# Designing a minibinder against a Rhodospirillales nuclease homologue

The target, a nuclease homologue from Rhodospirillales, or possibly one domain of it: MVERFAVRAGQIALAALLWGAAAGAGASETILGPVAADVVSVYDGDTLTVRAHVWLGTTVETAVRLRGVDAPEIRGKCESERAAAIRARDTLRDLVGSVVELRRIEADKYGGRVDADVFTDGKNVAADLVAAGLARPYDGGHRVGWCP

The starting minibinder, 93 residues long: NEVAERLFRIMRRFLRNAAESGALSEETVRNRSAAIDEWESFDRSGLANEEFDFSEEEYANYDEDEDLDEDDFFKLFDDVPDRYERALEKLAQ

Structure prediction before any mutation:
């Protein structure tokens, strides 16, 4: 047990270092924007899908996580979290409408999604959600729960 | 942990379907699958039993037969490493 524990902990730590080094070496790109994007859908208060207009006549559909905030989860473990998630989602949907601008677009560590600032009418929508109490500031650490 | 094993199967099914449909690149599928493999290895080691808790009630909304949509997948995938990282930090102390 102890020997297997030490080996597995070391293997996990080594794998994390290799993943981190590989991501840092090959994935440290930020596109400052603005990049115009059509809103395809809003999943919850910090996640939406857009079609970003990245080049002449070319769009890229991608999931976007709102930078700097954490919102309650639609699949949250308590009723109050799920209700708050619906309120945050519906508010974000109203704020973004059909078109947004993406800024500071950064690829996800594992790929397939981006983090970005999302703007409409010159305002960062994440800030509006925080001001309304619908999301919390978040810096990438451990997430604080939404249940009593 | 039986709940964790269910979640890993559901996430792997999504990744397989995404690779087949082209919704995610082969590189993305490979990277995310590798992460799940590492999490599964740690789960099976038993080292995180008290420090790692996937309760049936918390994940009751994830059915074995469910095909996740992309948004559900990313949310689930984001949740798992936070729990394992907490466990790893405690073991390092």
């Amino acid at each position: 047990m102890v020997e297997r524990f030490a080996v597995r902990a070391g293997q996990i730590a080594l794998a994390a270092l290799l993943w981190g080094a590989a991501a840092g070496a090959g994935a440290s790109e930020t596109i400052l924007g603005p990049v115009a994007a059509d809103v395809v859908s809003v999943y919850d208060g910090d996640t939406l899908t857009v079609r970003a207009h990245v080049w002449l006549g070319t769009t890229v559909e991608t999931a976007v996580r709102l930078r700097g905030v954490d919102a309650p989860e639609i699949r949250g473990k308590c009723e109050s979290e799920r209700a708050a998630a619906i309120r945050a989602r519906d508010t974000l949907r109203d704020l973004v409408g059909s078109v947004v601008e993406l800024r500071r677009i950064e690829a996800d560590k594992y790929g397939g999604r981006v983090d970005a600032d999302v703007f409409t009418d010159g305002k960062n929508v994440a800030a509006d959600l925080v001001a309304a109490g619908l999301a919390r500031p978040y810096d990438g650490g451990h997430r604080v729960g939404w249940c009593p | 942990n039986e709940v964790a094993e269910r979640l890993f199967r559901i996430m792997r099914r999504f990744l397989r379907n995404a690779a087949e449909s082209g919704a995610l690149s082969e590189e993305t599928v490979r990277n995310r699958s590798a992460a799940i493999d590492e999490w599964e290895s740690f789960d099976r080691s038993g080292l995180a039993n008290e420090e790692f808790d996937f309760s049936e009630e918390e994940y009751a909304n994830y059915d074995e037969d469910e095909d996740l949509d992309e948004d559900d997948f990313f949310k689930l995938f984001d949740d798992v490493p936070d729990r394992y990282e907490r466990a790893l930090e405690k073991l390092a102390q």

The site on the target combines strand residues Y43, D44, T47, T49 and A63 with loops bearing D46, E73, R75, K77, D108 to R113 and G141 to R143. The binder meets it with helix 2, helix 3 and the loop between them. Every structure and every effect on binding here is a computational prediction, not a measurement.

Each mutant is compared with the parent sequence, meaning the best design so far. Residues belong to the binder unless marked as the target's.

## A34Y/L91Q

Consider A34Y/L91Q, which is predicted to hurt binding. Neither position, in helices 2 and 3 respectively, makes a steady contact with the target before or after. The pose shifts, but direct contacts do not explain the loss. The parent sequence stays.

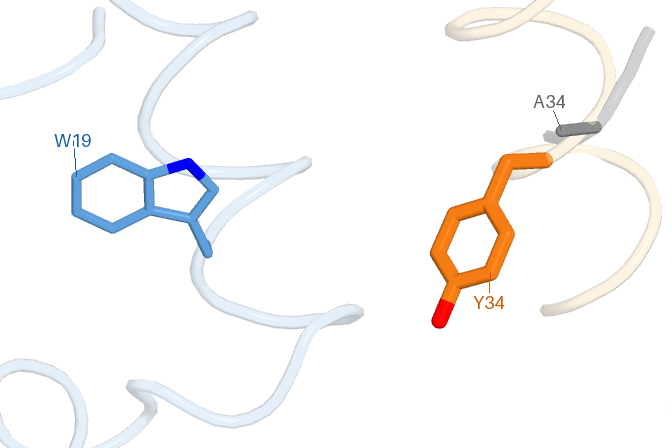
A34Y with target W19, the old side chain in gray, the new one in orange and the target in blue. Throughout, dashed lines are the polar contacts of just the one model drawn; the discussion ignores those that don't recur across predictions.

## N61S/R86H

As a result of N61S/R86H, predicted affinity is gained. In the loop, S61 keeps the hydrogen bond to target R75, which uses the binder's backbone. In helix 3, H86 rests against target H142 as arginine did. K75 stops leaning on target E73, but nothing here accounts for the gain. This mutant becomes the parent sequence.

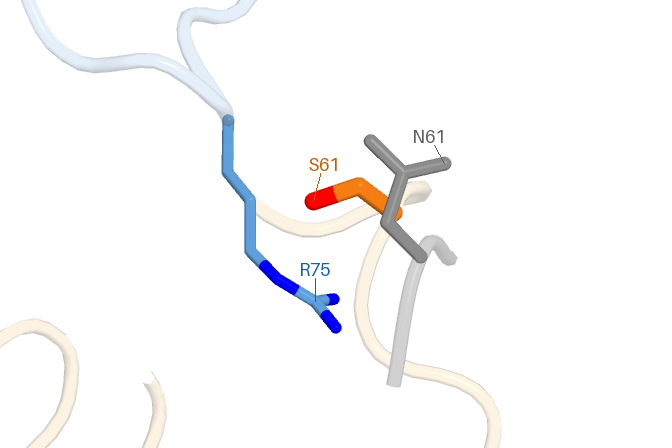
N61S with target R75.

## S61G/F77M

S61G/F77M points to a large predicted loss of affinity. The mutant has no reliable bound structure and is dropped. In the parent, S61 bonds to target R75 and F77, in helix 3, lies against target Y110. Glycine may loosen the loop, or methionine may substitute poorly for an aromatic ring; we cannot separate the two.

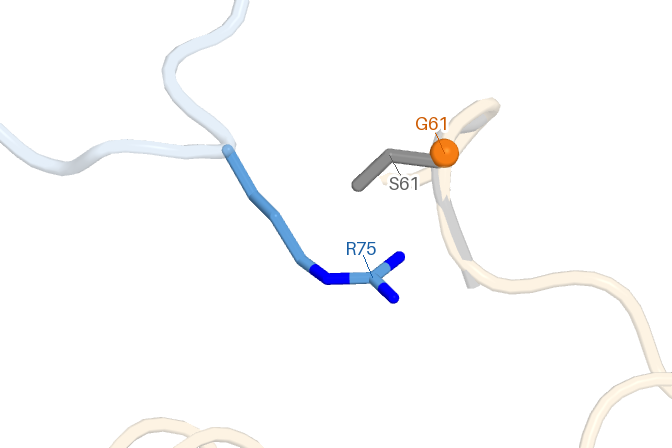
S61G with target R75.

## Y62D/H86L

With Y62D/H86L in place, predicted binding falls sharply, and the binder cannot be placed with confidence. Loop residue Y62 normally lies against target R75, and H86 against target H142. Aspartate complements arginine's charge but lacks a broad face to support it, while leucine removes a polar ring. Either could be responsible, and neither is kept.

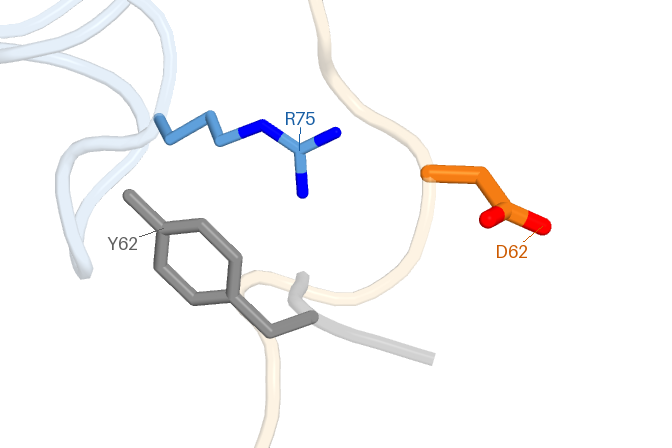
Y62D with target R75, overlaid on the parent's pose.

## K75Y/H86R

Let's look at K75Y/H86R. It is predicted to hurt binding badly, leaving no dependable pose. The parent's K75, in helix 3, forms salt bridges with target D44 and D46, hydrogen-bonds to target T47 and touches target Y43. Tyrosine cannot supply that positive charge. Since H86R only restores the starting residue, K75Y is the likelier cause. The parent sequence stands.

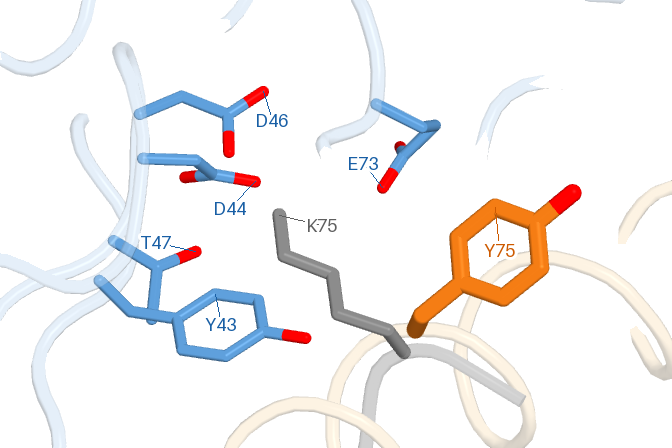
K75Y with target Y43, D44, D46, T47 and E73, overlaid on the parent's pose.

## W39Q/E57R/E58M

As a result of W39Q/E57R/E58M, much predicted affinity is lost, along with any trustworthy pose. In the parent, W39 of helix 2 grazes target Y110, while loop residues E57 and E58 sit by target K77, E58 more firmly. Trading two acids for a base and a neutral residue may disfavor that lysine, though losing tryptophan could also disturb the fold. All three are discarded.

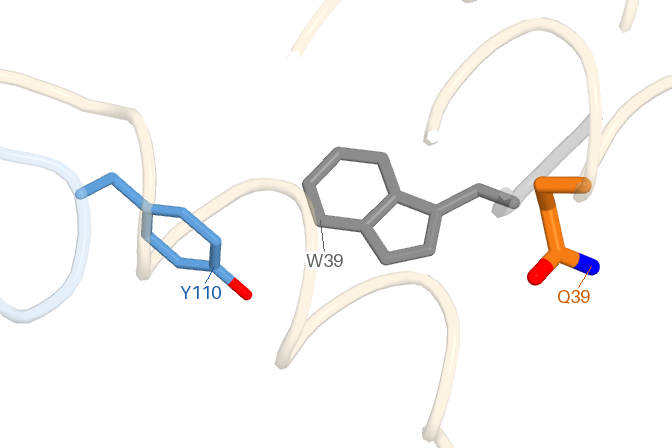
W39Q with target Y110, overlaid on the parent's pose.

## E57Q/Y62F/D82S

E57Q/Y62F/D82S signals a predicted loss of affinity. F62 still meets target R75, so that contact does not need the hydroxyl. However, Q57 gives up a faint contact with target K77, and S82 in helix 3 no longer brushes target G141, H142 and R143. The pose shifts, perhaps because two acids near basic residues are gone. We keep the parent sequence.

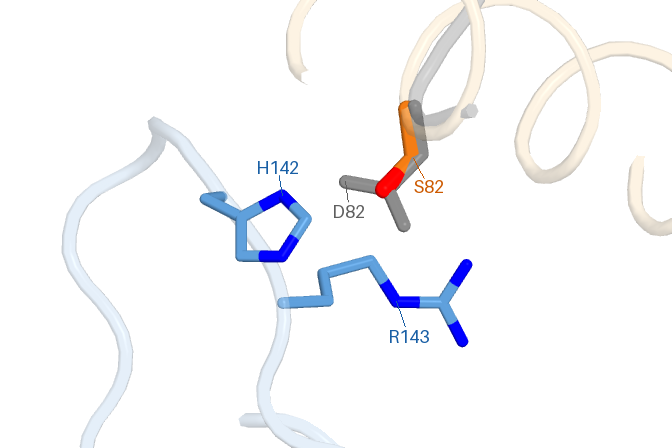
D82S with target H142 and R143, the parent overlaid on the mutant's pose.

## G22K/L68I/P81E

With G22K/L68I/P81E in place, predicted binding rises. None of the old residues touches the target steadily. Of the new loop residues, K22 stays clear and I68 just reaches target R75. In helix 3, E81 lies against target Y110 and hydrogen-bonds to it.

The pose shifts, D78 and D82 gain hydrogen bonds to target R143, and K75 leans on target E73 again. Removing proline may also steady the helix. P81E is thus a plausible contributor, though it is not tested alone. All three carry forward.

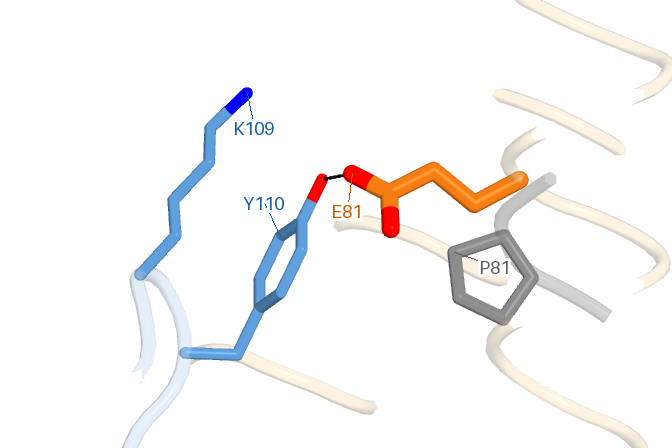
P81E with target K109 and Y110.

## D69S/D71L

Now take D69S/D71L, which is predicted to help binding. Loop position 69 remains out of contact. In helix 3, L71 sits against target Y43 as aspartate did, while D72 loses its close fit against target R75 but keeps the salt bridge. Leucine probably suits the aromatic ring better than a carboxylate does, although D69S may also contribute. Both join the parent sequence.

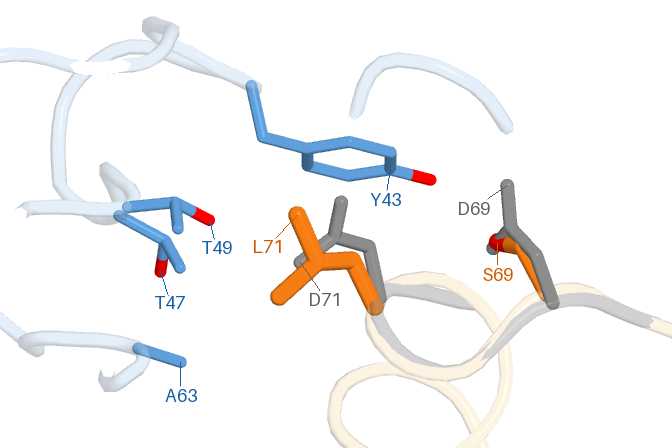
D71L and D69S with target Y43, T47, T49 and A63, the parent overlaid on the mutant's pose.

## D72F/K75Y

As a result of D72F/K75Y, predicted affinity drops steeply, and no convincing complex emerges. D72 ordinarily hydrogen-bonds to target Y43 and pairs with target R75, while K75 bridges target D44, D46 and E73. Aromatic rings can make none of these salt bridges. Both K75Y mutants lose the pose, which strengthens the case for lysine without isolating it. The parent sequence is retained.

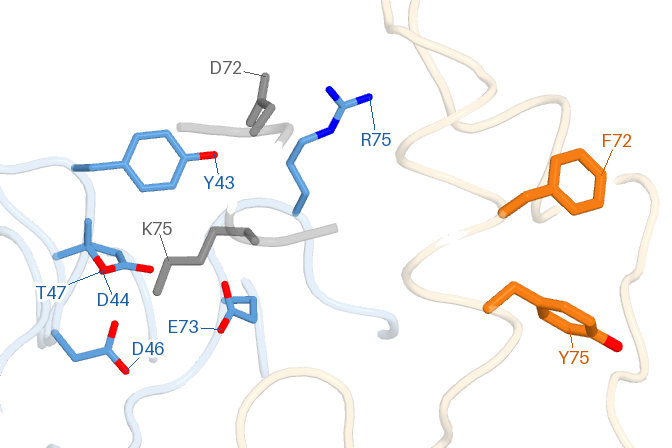
K75Y and D72F with target Y43, D44, D46, T47, E73 and R75, overlaid on the parent's pose.

## Y59M/E66Q/D78F

Y59M/E66Q/D78F brings a large predicted loss of affinity, with the binder in a different pose. In the loop, M59 loses tyrosine's contact with target K77, and Q66 loses the salt bridge to target R75. In helix 3, F78 touches target D108, G112 and R113, but the salt bridge to target R113 and backbone hydrogen bond to target R143 disappear. Added bulk apparently cannot offset these losses, and the mutant is set aside.

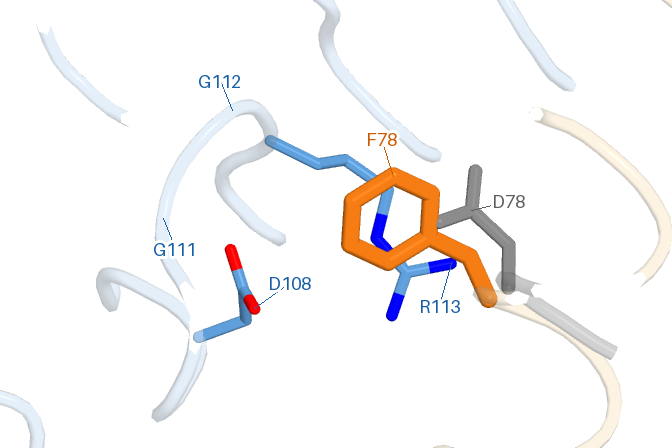
D78F with target D108, G111, G112 and R113, the parent overlaid on the mutant's pose.

## L24A/S45D/D82Q

With L24A/S45D/D82Q in place, predicted binding falls. Loop residue A24 loses a light touch on target G112, and position 45 in helix 2 stays out of contact. D82 hydrogen-bonds to target H142 and the backbone of target R143, whereas the longer Q82 only skims them. D78 also loses its bond to target R143. New contacts from N31 to target Y110 and D72 to target R75 seem not to compensate, so the parent sequence stays.

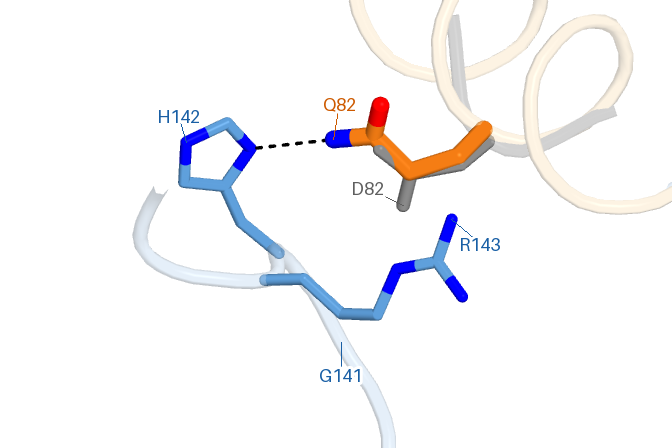
D82Q with target G141, H142 and R143.

## E70P/E81D

Turn to E70P/E81D, which is predicted to hurt binding. In helix 3, P70 gives up a slight contact with target G112. D81 still engages target Y110 but lacks the salt bridge that the parent's E81 makes with target K109, perhaps because it is too short. S61 gains a hydrogen bond to target R75, but E66 and D79 lose their bridges to target R75 and K77, respectively. Neither replacement is kept.

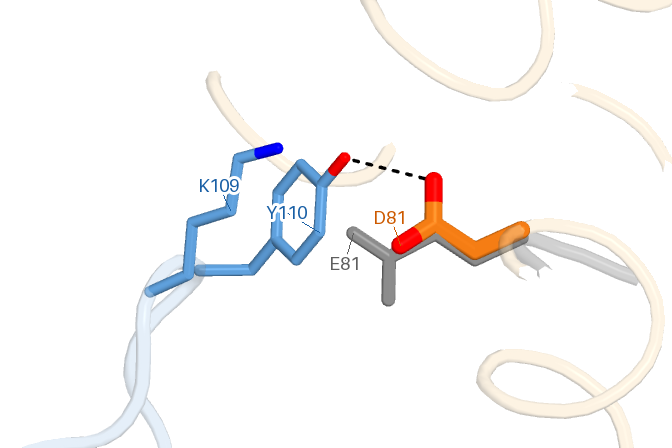
E81D with target K109 and Y110.

## L47E/I68L/H86R

As a result of L47E/I68L/H86R, predicted affinity is neither clearly gained nor lost. Loop position 47 remains out of contact, and L68 grazes target R75 as isoleucine does. R86 keeps the contact with target H142 and hydrogen-bonds to the backbone of target R143, while D82 loses its own bond there. E89 gains a hydrogen bond to target H142. These exchanges may roughly cancel, and the parent sequence is unchanged.

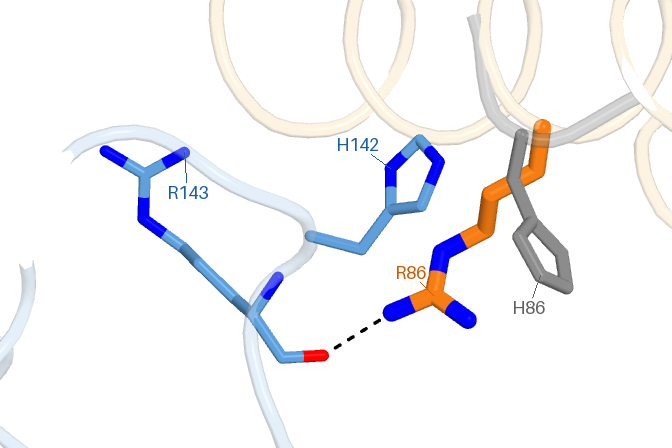
H86R with target H142 and R143.

## S45D/F74L/D82N

S45D/F74L/D82N leaves predicted affinity about level. D45 makes no steady contact. In helix 3, L74 still meets target R113 but no longer target G112. N82 lets go of target H142 and hydrogen-bonds to target Y138 and the backbones of target G141 and R143. These bonds may offset two lost elsewhere, from D78 to target R143 and E81 to target K109. The parent sequence is kept.

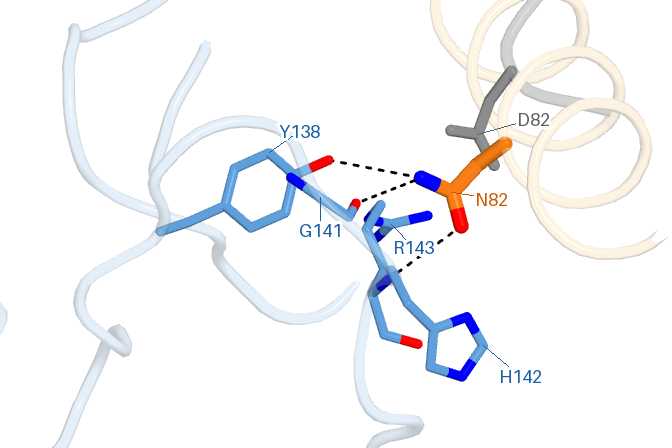
D82N with target Y138, G141, H142 and R143.

## The resulting design

The best design overall arises at D69S/D71L and carries G22K/N61S/L68I/D69S/D71L/P81E/R86H. It has a confidently modelled interface and is predicted to bind far better than the start.

Its sequence: NEVAERLFRIMRRFLRNAAESKALSEETVRNRSAAIDEWESFDRSGLANEEFDFSEEEYASYDEDEDISELDFFKLFDDVEDRYEHALEKLAQ

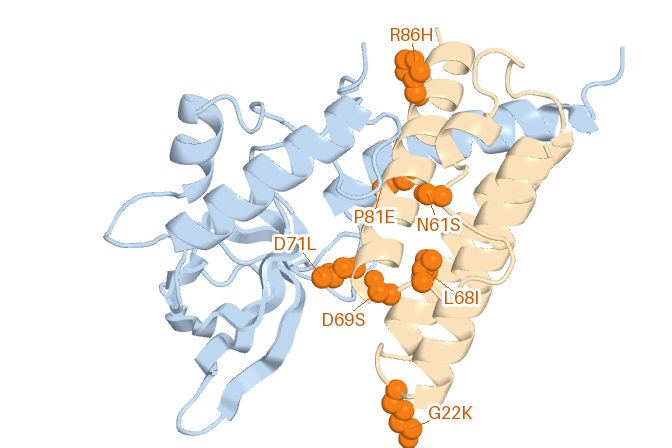
The whole complex, with the target in pale blue, the binder in pale orange and side chains that differ from the start as orange spheres.

## What this target wants

Because the replacements come in groups, preferences at single positions are inferences. The predictions favor a helix 3 that matches the target's charges: lysine at 75 among target D44, D46 and E73, and acids at 72, 78, 79 and 81 facing target R75, R113, K77 and K109, respectively. Glutamate appears to suit 81 better than aspartate. Position 82 favors a short side chain that reaches the loop around target R143, with aspartate or asparagine preferred to serine or glutamine.

Alongside these, the predictions favor leucine at 71 against target Y43 and phenylalanine at 77 against target Y110. Position 74 accepts phenylalanine or leucine, and 86 histidine or arginine. The binder's loop offers acids and aromatic rings (E58, Y59, Y62, E66) to target R75 and K77, while R32 in helix 2 pairs with target D108.

The predictions argue against swapping salt-bridging residues for aromatic ones, stripping acids or rings from the loop, and introducing glycine at 61 or proline at 70.